# Nanobody swaps against HicA

The target is the HicA protein from a Chloroflexota bacterium.

Target sequence: MSTLARRQKLYGKISNKRCKNVRFKDICALLEMYDWVLDRIARNSHYIYVHQDYEGIVNIPRPHDSPNVKLPYCRNALRAIQEVINDDE

Starting nanobody (VHH), numbered sequentially along the chain: DVQLVESGGGLVQAGGSLGLSCAASGTLKRNPNMGWYRQAPGKQREMVATSRINGKTDYADSAKGRFTISRDNAKNTVYLQMNSLKPEDTAVYYCNYIIYRLDRPTTNYWGQGTQVTVSS

Predicted starting complex, target first:
Amino acid sequence: MSTLARRQKLYGKISNKRCKNVRFKDICALLEMYDWVLDRIARNSHYIYVHQDYEGIVNIPRPHDSPNVKLPYCRNALRAIQEVINDDE
Amino acid sequence: DVQLVESGGGLVQAGGSLGLSCAASGTLKRNPNMGWYRQAPGKQREMVATSRINGKTDYADSAKGRFTISRDNAKNTVYLQMNSLKPEDTAVYYCNYIIYRLDRPTTNYWGQGTQVTVSS
Repeated sequence: MSTLARRQKLYGKISNKRCKNVRFKDICALLEMYDWVLDRIARNSHYIYVHQDYEGIVNIPRPHDSPNVKLPYCRNALRAIQEVINDDE
Repeated sequence: DVQLVESGGGLVQAGGSLGLSCAASGTLKRNPNMGWYRQAPGKQREMVATSRINGKTDYADSAKGRFTISRDNAKNTVYLQMNSLKPEDTAVYYCNYIIYRLDRPTTNYWGQGTQVTVSS
């Protein structure tokens, strides 16, 4: 499967409003496939992502007792990914 | 589509200065990521300077302190001011524009290039 095909499949899964469970590795992989870079791992295992054309950061906490990240963090990551997009669509 | 047109290249003596410009024609939707690259004969194309959407700039080590990238968003134009030029700066300089896409690959647009020749 091409990198683009993997990205679009993962984006479709995570952006679906019926998706209630988003794995830590999946949201991190999605960020990286949209050219976000892990800048540092902060206190309490918070992964801090940056993008060269985004003024803020995206924070993804590594869950301790679950493979899943809390949905508000996933929604924030999706919003940040979308904010970088400068295509007509 | 976006078309990029570089200008300002030419022949200059070592120690001199030269200003490059790149005008984007077509529709720019937001503050794009634009940059300058160069390719000398027999070498790979390399980044010289980038101007990010957020206003931050990055420079290759060989350009730091000598080159300045700037932009005029009203004119859809990016500039490269080159000072203290060296024969090693001789290359074709290319303008680059990046479109980030949600459901398609990121697209890089390139101009035709402008020759910069620095004589000793």

All structures and effects described here come from computational prediction, and real binding may differ.

## 1. Binder positions 30 and 102

With tryptophan in place of Arg30 and valine in place of Leu102, predicted binding falls far below that of the starting design, which remains the reference for comparison. In the reference, Arg30 in CDR1 hydrogen-bonds to the backbone of target Glu83 and Ile85, while Leu102 in CDR3 rests against target Tyr11, Tyr34 and Ile85. The mutant cannot be placed reliably, so neither swap can be singled out.

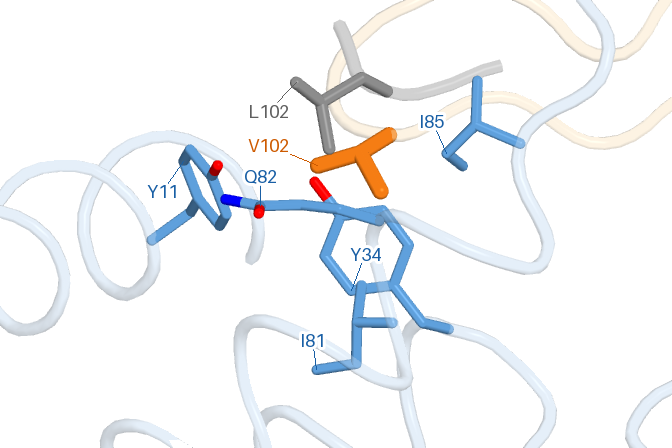
Valine (orange) in place of Leu102 (gray), overlaid on the reference pose, with target residues including Tyr11, Tyr34 and Ile85 in blue. Only one of the repeated predictions is pictured each time, with dashes for its possible hydrogen bonds; the text goes by what most predictions agree on, which may be fewer bonds.

## 2. Binder positions 100 and 103

With phenylalanine in place of Tyr100 and isoleucine in place of Asp103, both in CDR3, the modelled complex is less stable. Phenylalanine keeps the backbone bonds to target Asn86 and Asp87 but, lacking a hydroxyl, loses tyrosine's hydrogen bonds to target Gln52 and Asp53. Ile103 gains contact with target Gln8 and Glu89, apparently too little to compensate.

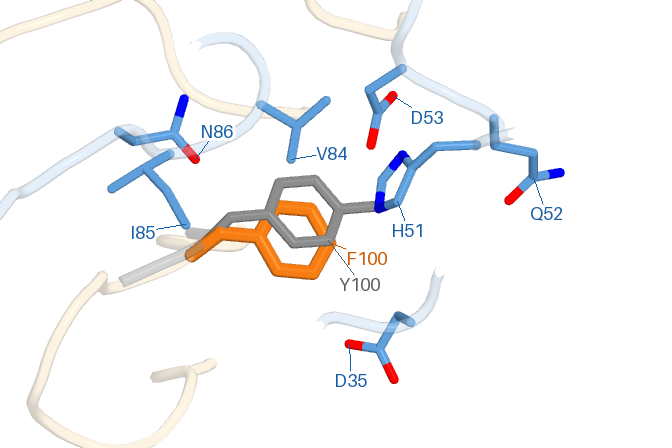
Phenylalanine in place of Tyr100, near target Gln52, Asp53 and Ile85.

## 3. Binder positions 32 and 105

The mutant with glycine in place of Pro32 and isoleucine in place of Pro105 is predicted to be strongly affinity-lowering. Pro32 in CDR1 only grazes target Asn86, and Pro105 in CDR3 leans on target Leu4. No dependable pose emerges. Proline restricts the backbone, so these swaps may loosen the binding loops.

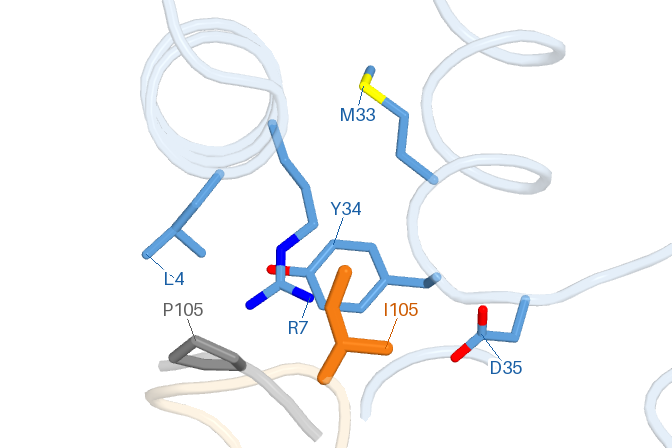
Isoleucine in place of Pro105, overlaid on the reference pose near target Leu4 and Arg7.

## 4. Binder positions 30 and 106

In short, the prediction for alanine in place of Arg30 with glutamate in place of Thr106 is much worse. The mutant's position is uncertain, but alanine cannot supply arginine's hydrogen bonds to the target backbone. Thr106 in CDR3 lies at the edge of target Asp35, where a new negative charge could be repelled.

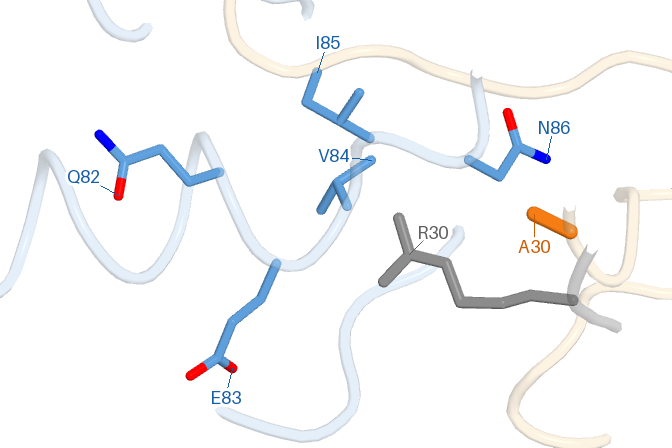
Alanine in place of Arg30, overlaid on the reference pose near target Glu83, Ile85 and Asn86.

## 5. Binder positions 100 and 102

With methionine in place of Tyr100 and arginine in place of Leu102, expected binding drops sharply, and no clear binding mode remains. Methionine has no hydroxyl to offer target Gln52 and Asp53. Arginine would bring a charge into the largely hydrophobic patch formed by target Tyr11, Tyr34 and Ile85. Either could account for the loss.

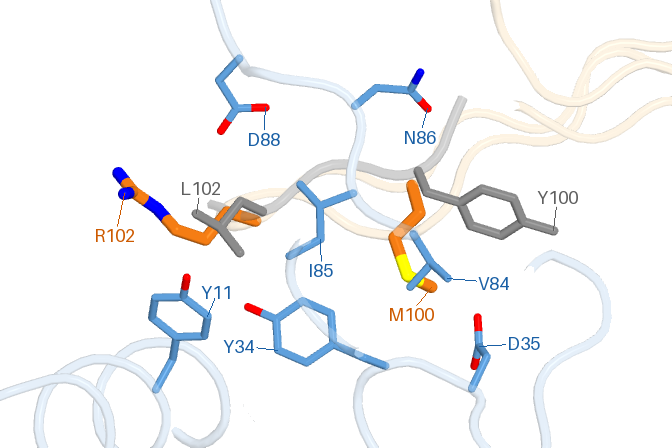
Methionine in place of Tyr100 and arginine in place of Leu102, with target Tyr11, Tyr34 and Ile85.

## 6. Binder position 102

With isoleucine in place of Leu102, the complex is computed to be less stable. Isoleucine still touches target Tyr11 and Ile85, but loses leucine's packing against target Tyr34 and its backbone hydrogen bonds to target Arg7, Gln8 and Tyr34. The pose shifts, perhaps because isoleucine branches closer to the backbone. Binder Arg30 now pairs with target Asp88, and binder Asn33 bonds to target Val84 and Asn86, with no net benefit in this background.

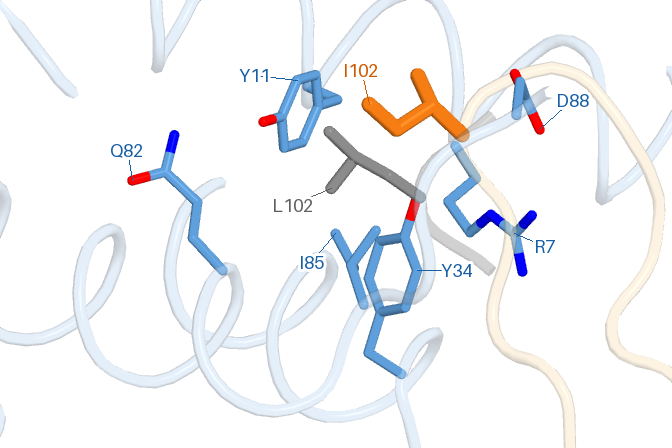
Isoleucine in place of Leu102, near target Tyr11, Tyr34 and Ile85.

## 7. Binder positions 33 and 102

Aspartate in place of Asn33 with phenylalanine in place of Leu102 is modelled as severely affinity-lowering. Asn33 in CDR1 hydrogen-bonds to target Asp53, so aspartate would set like charges side by side. Phenylalanine may also be too bulky for leucine's site. Both explanations are inferences, as the mutant has no trustworthy pose.

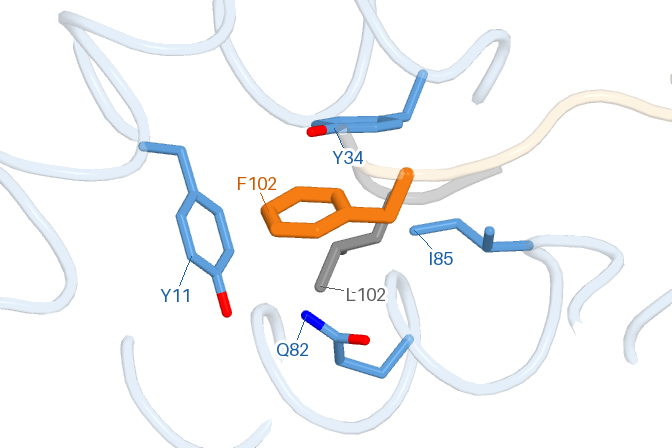
Phenylalanine in place of Leu102, with target Tyr11, Tyr34, Gln82 and Ile85.

## 8. Binder positions 53 and 100

Put briefly, leucine in place of Ile53 with phenylalanine in place of Tyr100 is predicted to be far worse. Ile53 in CDR2 only brushes target Asp53 and Asn86. The mutant's contacts are unresolved, but it again lacks the hydroxyl that reaches target Gln52 and Asp53, a plausible part of the cost.

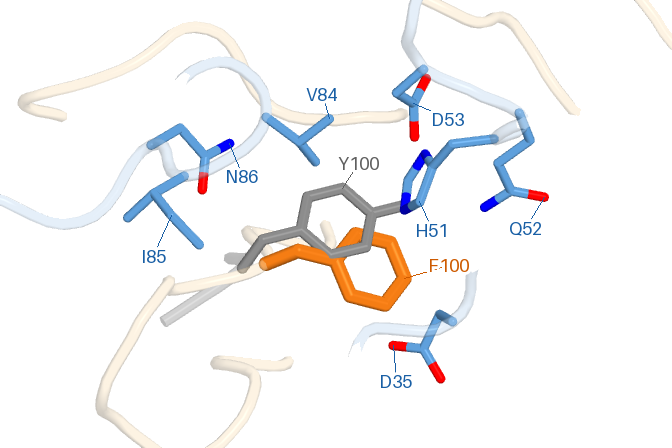
Phenylalanine in place of Tyr100, overlaid on the reference pose near target His51, Gln52 and Asp53.

## 9. Binder position 58

With asparagine in place of Asp58, computed binding goes down steeply. This CDR2 residue has no consistent target contact in the reference, and the mutant finds no convincing pose. The contacts do not explain the result.

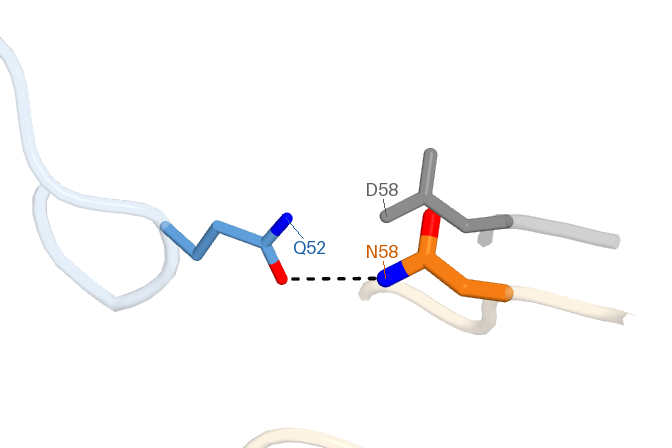
Asparagine in place of Asp58, with target Gln52.

## 10. Binder position 98

With glutamine in place of Ile98, the predicted complex is much less stable and its arrangement is uncertain. Ile98 in CDR3 bonds to target Asn86 through its backbone, which glutamine could also do. The hydrophobic side chain may instead matter for supporting the loop's shape.

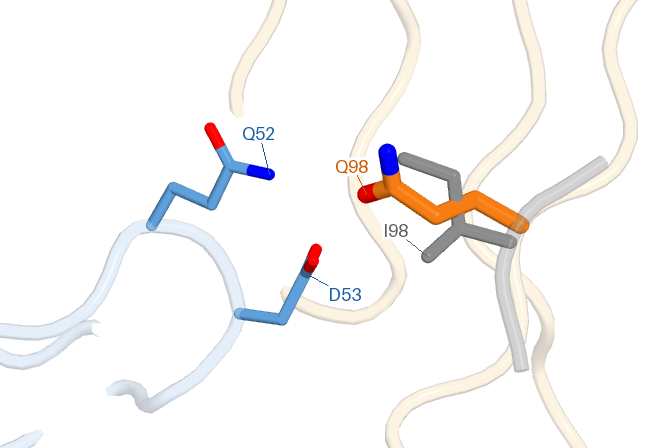
Glutamine in place of Ile98, overlaid on the reference pose near target Gln52 and Asp53.

## 11. Binder positions 53 and 100

The mutant with serine in place of Ile53 and arginine in place of Tyr100 is predicted to be affinity-enhancing, and it becomes the reference. Arg100 keeps tyrosine's backbone bonds and its packing against target His51, Val84 and Ile85. It gives up the bond to target Gln52 but forms salt bridges to target Asp35 and Asp53 and a hydrogen bond to target His51.

A long, positively charged side chain seems well suited to this acidic site. Ser53 hardly meets the target, so arginine is the likelier contributor, though the swaps are not tested separately.

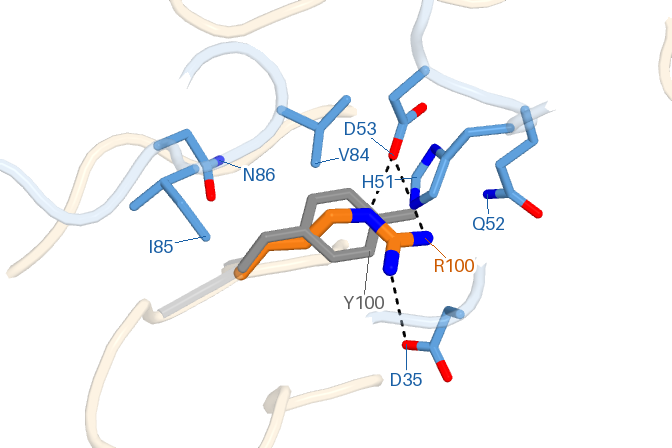
Arginine in place of Tyr100, near target Asp35, His51 and Asp53.

## 12. Binder position 107

In a word, the prediction for glutamate in place of Thr107 is better, and this mutant is the new reference. Neither residue holds a steady target contact from this CDR3 position. The backbone of binder Arg101 regains a hydrogen bond to target Arg7 seen in the starting design, so the effect may be indirect, through loop positioning.

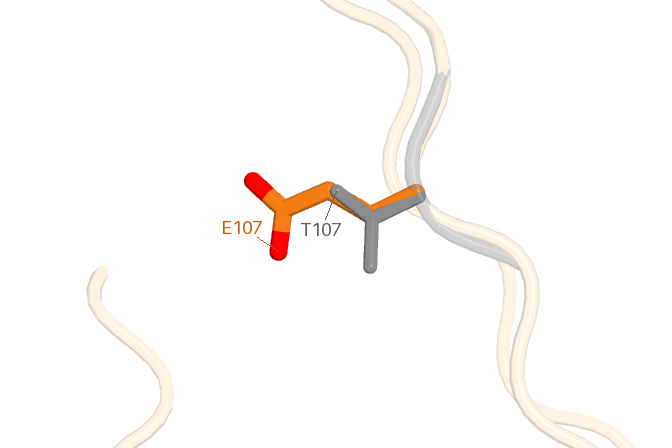
Glutamate in place of Thr107, with no target residue close enough to show.

## 13. Binder position 58

With asparagine in place of Asp58 in the updated reference, predicted binding goes down, and the swap is not kept. Here Asp58 sits near the like charge of target Glu55. Asparagine removes that charge and hydrogen-bonds to the backbone of target Gln52. However, binder Arg100 loses its bond to target His51, and binder Arg30 leaves target Asp87, which may outweigh the local gain.

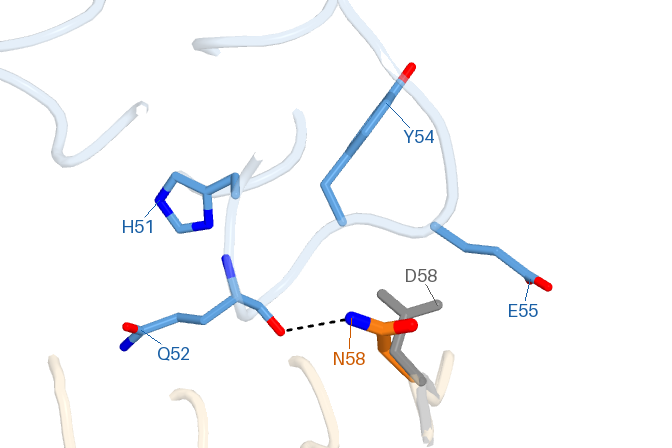
Asparagine in place of Asp58, with the reference overlaid on the new pose near target Gln52, Tyr54 and Glu55.

## 14. Binder positions 53 and 100

With asparagine in place of Ser53 and leucine in place of Arg100, the modelled complex is far less stable and has no well-defined pose. In the current reference, Ser53 hydrogen-bonds to target Asn86, and a larger residue may disturb this. Leucine cannot form arginine's salt bridges to target Asp35 and Asp53.

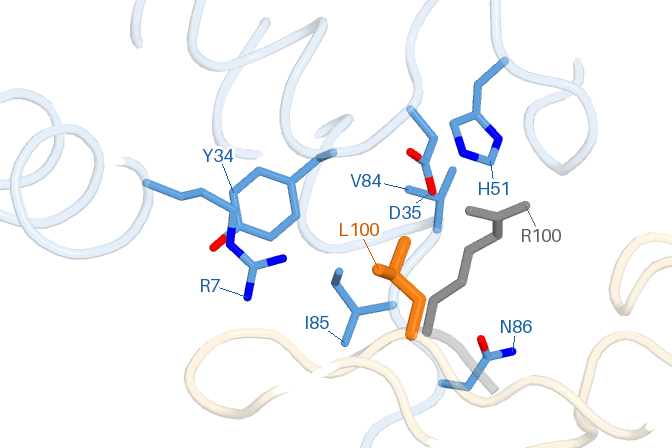
Leucine in place of Arg100, with target Asp35, His51 and Val84.

## 15. Binder position 99

Serine in place of Ile99 is expected to be affinity-lowering. Both residues make only glancing contact with target Asn86 from CDR3. The neighbouring binder Arg100 loses its hydrogen bond to target His51, and binder Arg30 loses contact with target Asp87, suggesting that isoleucine helps brace the loops.

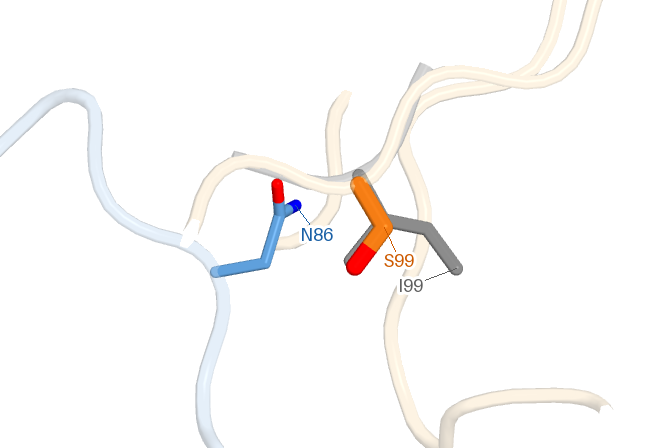
Serine in place of Ile99, near target Asn86.

## 16. Binder positions 52 and 100

The computed verdict on lysine in place of Arg52 with isoleucine in place of Arg100 is much worse. Arg52 in CDR2 bonds to the backbone of target Asp53 and forms a salt bridge with target Glu55. Lysine keeps the charge but has less hydrogen-bonding reach, while isoleucine offers nothing to the target's aspartates. Without a reliable pose, the cost cannot be divided between them.

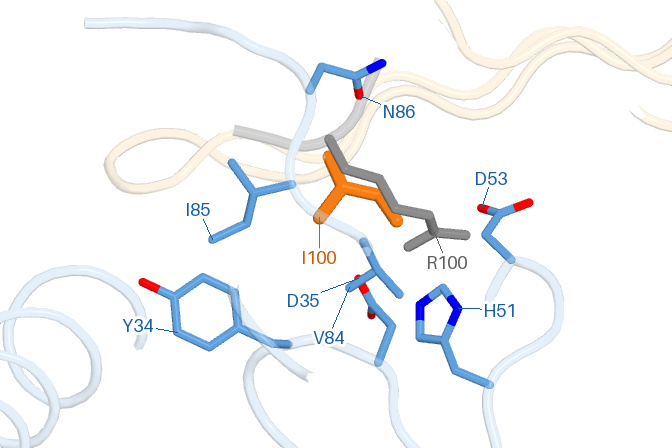
Isoleucine in place of Arg100, with target Asp35, His51 and Asp53.

## 17. Binder positions 32 and 100

With serine in place of Pro32 and tyrosine in place of Arg100, modelled binding falls a long way. Tyrosine recovers its hydrogen bonds to target Gln52 and Asp53, but arginine's salt bridges disappear, and binder Asn33 and Ser53 lose their bonds to target Asn86. This fits a preference for positive charge at position 100, although Ser32, as peripheral as the proline, may also loosen CDR1.

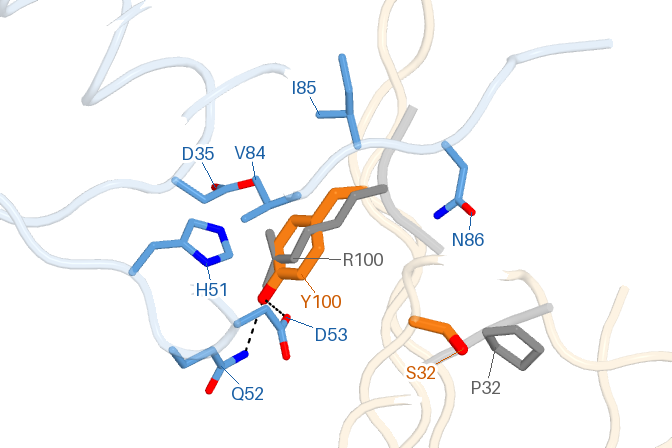
Tyrosine in place of Arg100 and serine in place of Pro32, near target Asp35, Asp53 and Asn86.

## 18. Binder positions 98 and 100

With valine in place of Ile98 and leucine in place of Arg100, the complex is expected to be much less stable. Ile98 only skims target Gln52 and Asn86, and valine is a conservative replacement. The mutant's placement is unclear, but losing the positive charge beside target Asp35 and Asp53 is again a likely cause.

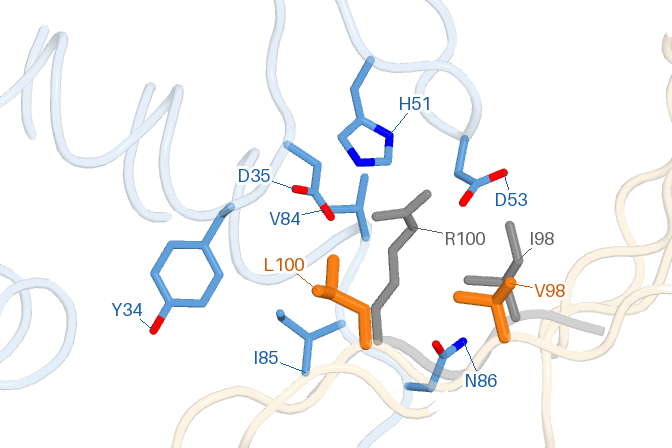
Leucine in place of Arg100 and valine in place of Ile98, with target Asp35, Asp53 and Asn86.

## 19. Binder positions 58 and 102

The mutant with asparagine in place of Asp58 and isoleucine in place of Leu102 is predicted to be strongly affinity-enhancing, and it becomes the reference. Asn58 removes the like charge near target Glu55, lies against that residue and target Tyr54, and bonds to the backbone of target Gln52. Ile102 stays on target Tyr11 and Ile85 while giving up leucine's backbone bonds. Binder Asn33, Thr50 and Arg52 gain hydrogen bonds to the target backbone at Val84, Gln52 and Glu83 respectively, though binder Lys56 loses its salt bridge to target Glu55.

Each swap alone lowers predicted binding, so they appear to cooperate: isoleucine may permit a shift that seats CDR2 more closely. Isoleucine alone is tested only in the starting design, however, so the swaps already carried forward may also matter.

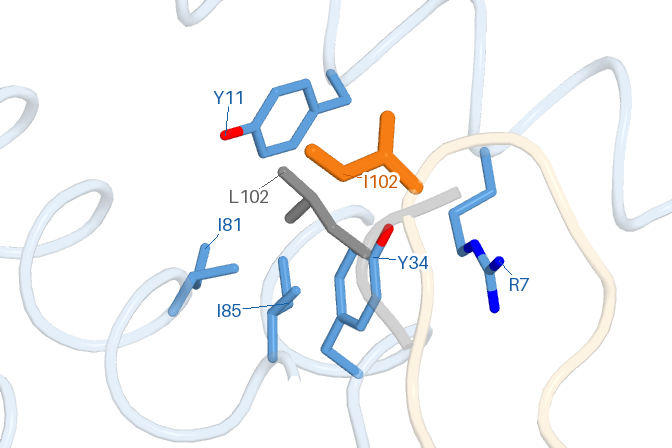
Isoleucine in place of Leu102, near target Tyr11, Tyr34 and Ile85.

## The final design and what the predictions favor

Mutant 19 is the best overall, with predicted binding far above that of the starting design. It carries Ser53, Asn58, Arg100, Ile102 and Glu107, and its interface is modelled with confidence.

Final sequence: DVQLVESGGGLVQAGGSLGLSCAASGTLKRNPNMGWYRQAPGKQREMVATSRSNGKTNYADSAKGRFTISRDNAKNTVYLQMNSLKPEDTAVYYCNYIIRRIDRPTENYWGQGTQVTVSS

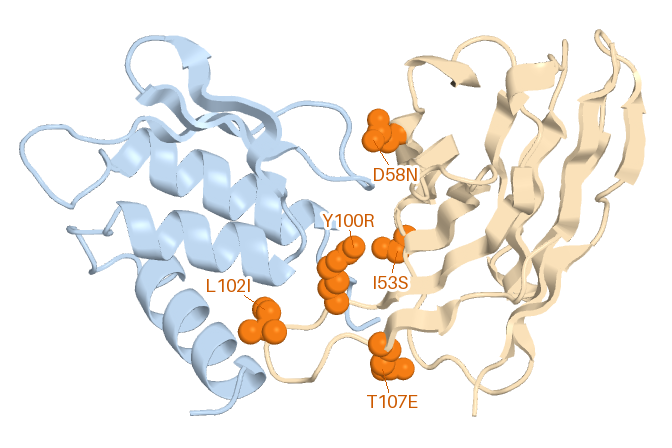
The final complex, with the target in pale blue, the binder in pale orange and side chains that differ from the start as orange spheres.

The predictions favor a CDR3 anchored at positions 100 and 102. Position 100 does best with arginine, whose charge meets target Asp35 and Asp53 while its backbone pairs with target Asn86. Position 102 suits a medium-sized aliphatic side chain against target Tyr11 and Ile85: leucine in the starting context, and isoleucine alongside neutral Asn58 in the final one.

Around these anchors, the modelled interface uses positive charges and hydrogen bonds against an acidic surface. Binder Arg30 and Arg101 pair with target Asp88, binder Arg52 pairs with target Glu83, and binder Asn33, Thr50 and Asn58 bond to the target backbone. Binder Ile98, Ile99 and Glu107 are also favored, possibly for loop support.

The predictions argue against hydrophobic replacements at binder position 100; valine, phenylalanine or arginine at 102; aspartate at 33; and removal of Arg30, Pro32 or Pro105. All of that evidence comes from paired swaps. They also favor retesting plausible swaps in combination, since Asn58 and Ile102 each fare poorly alone yet both belong to the best design.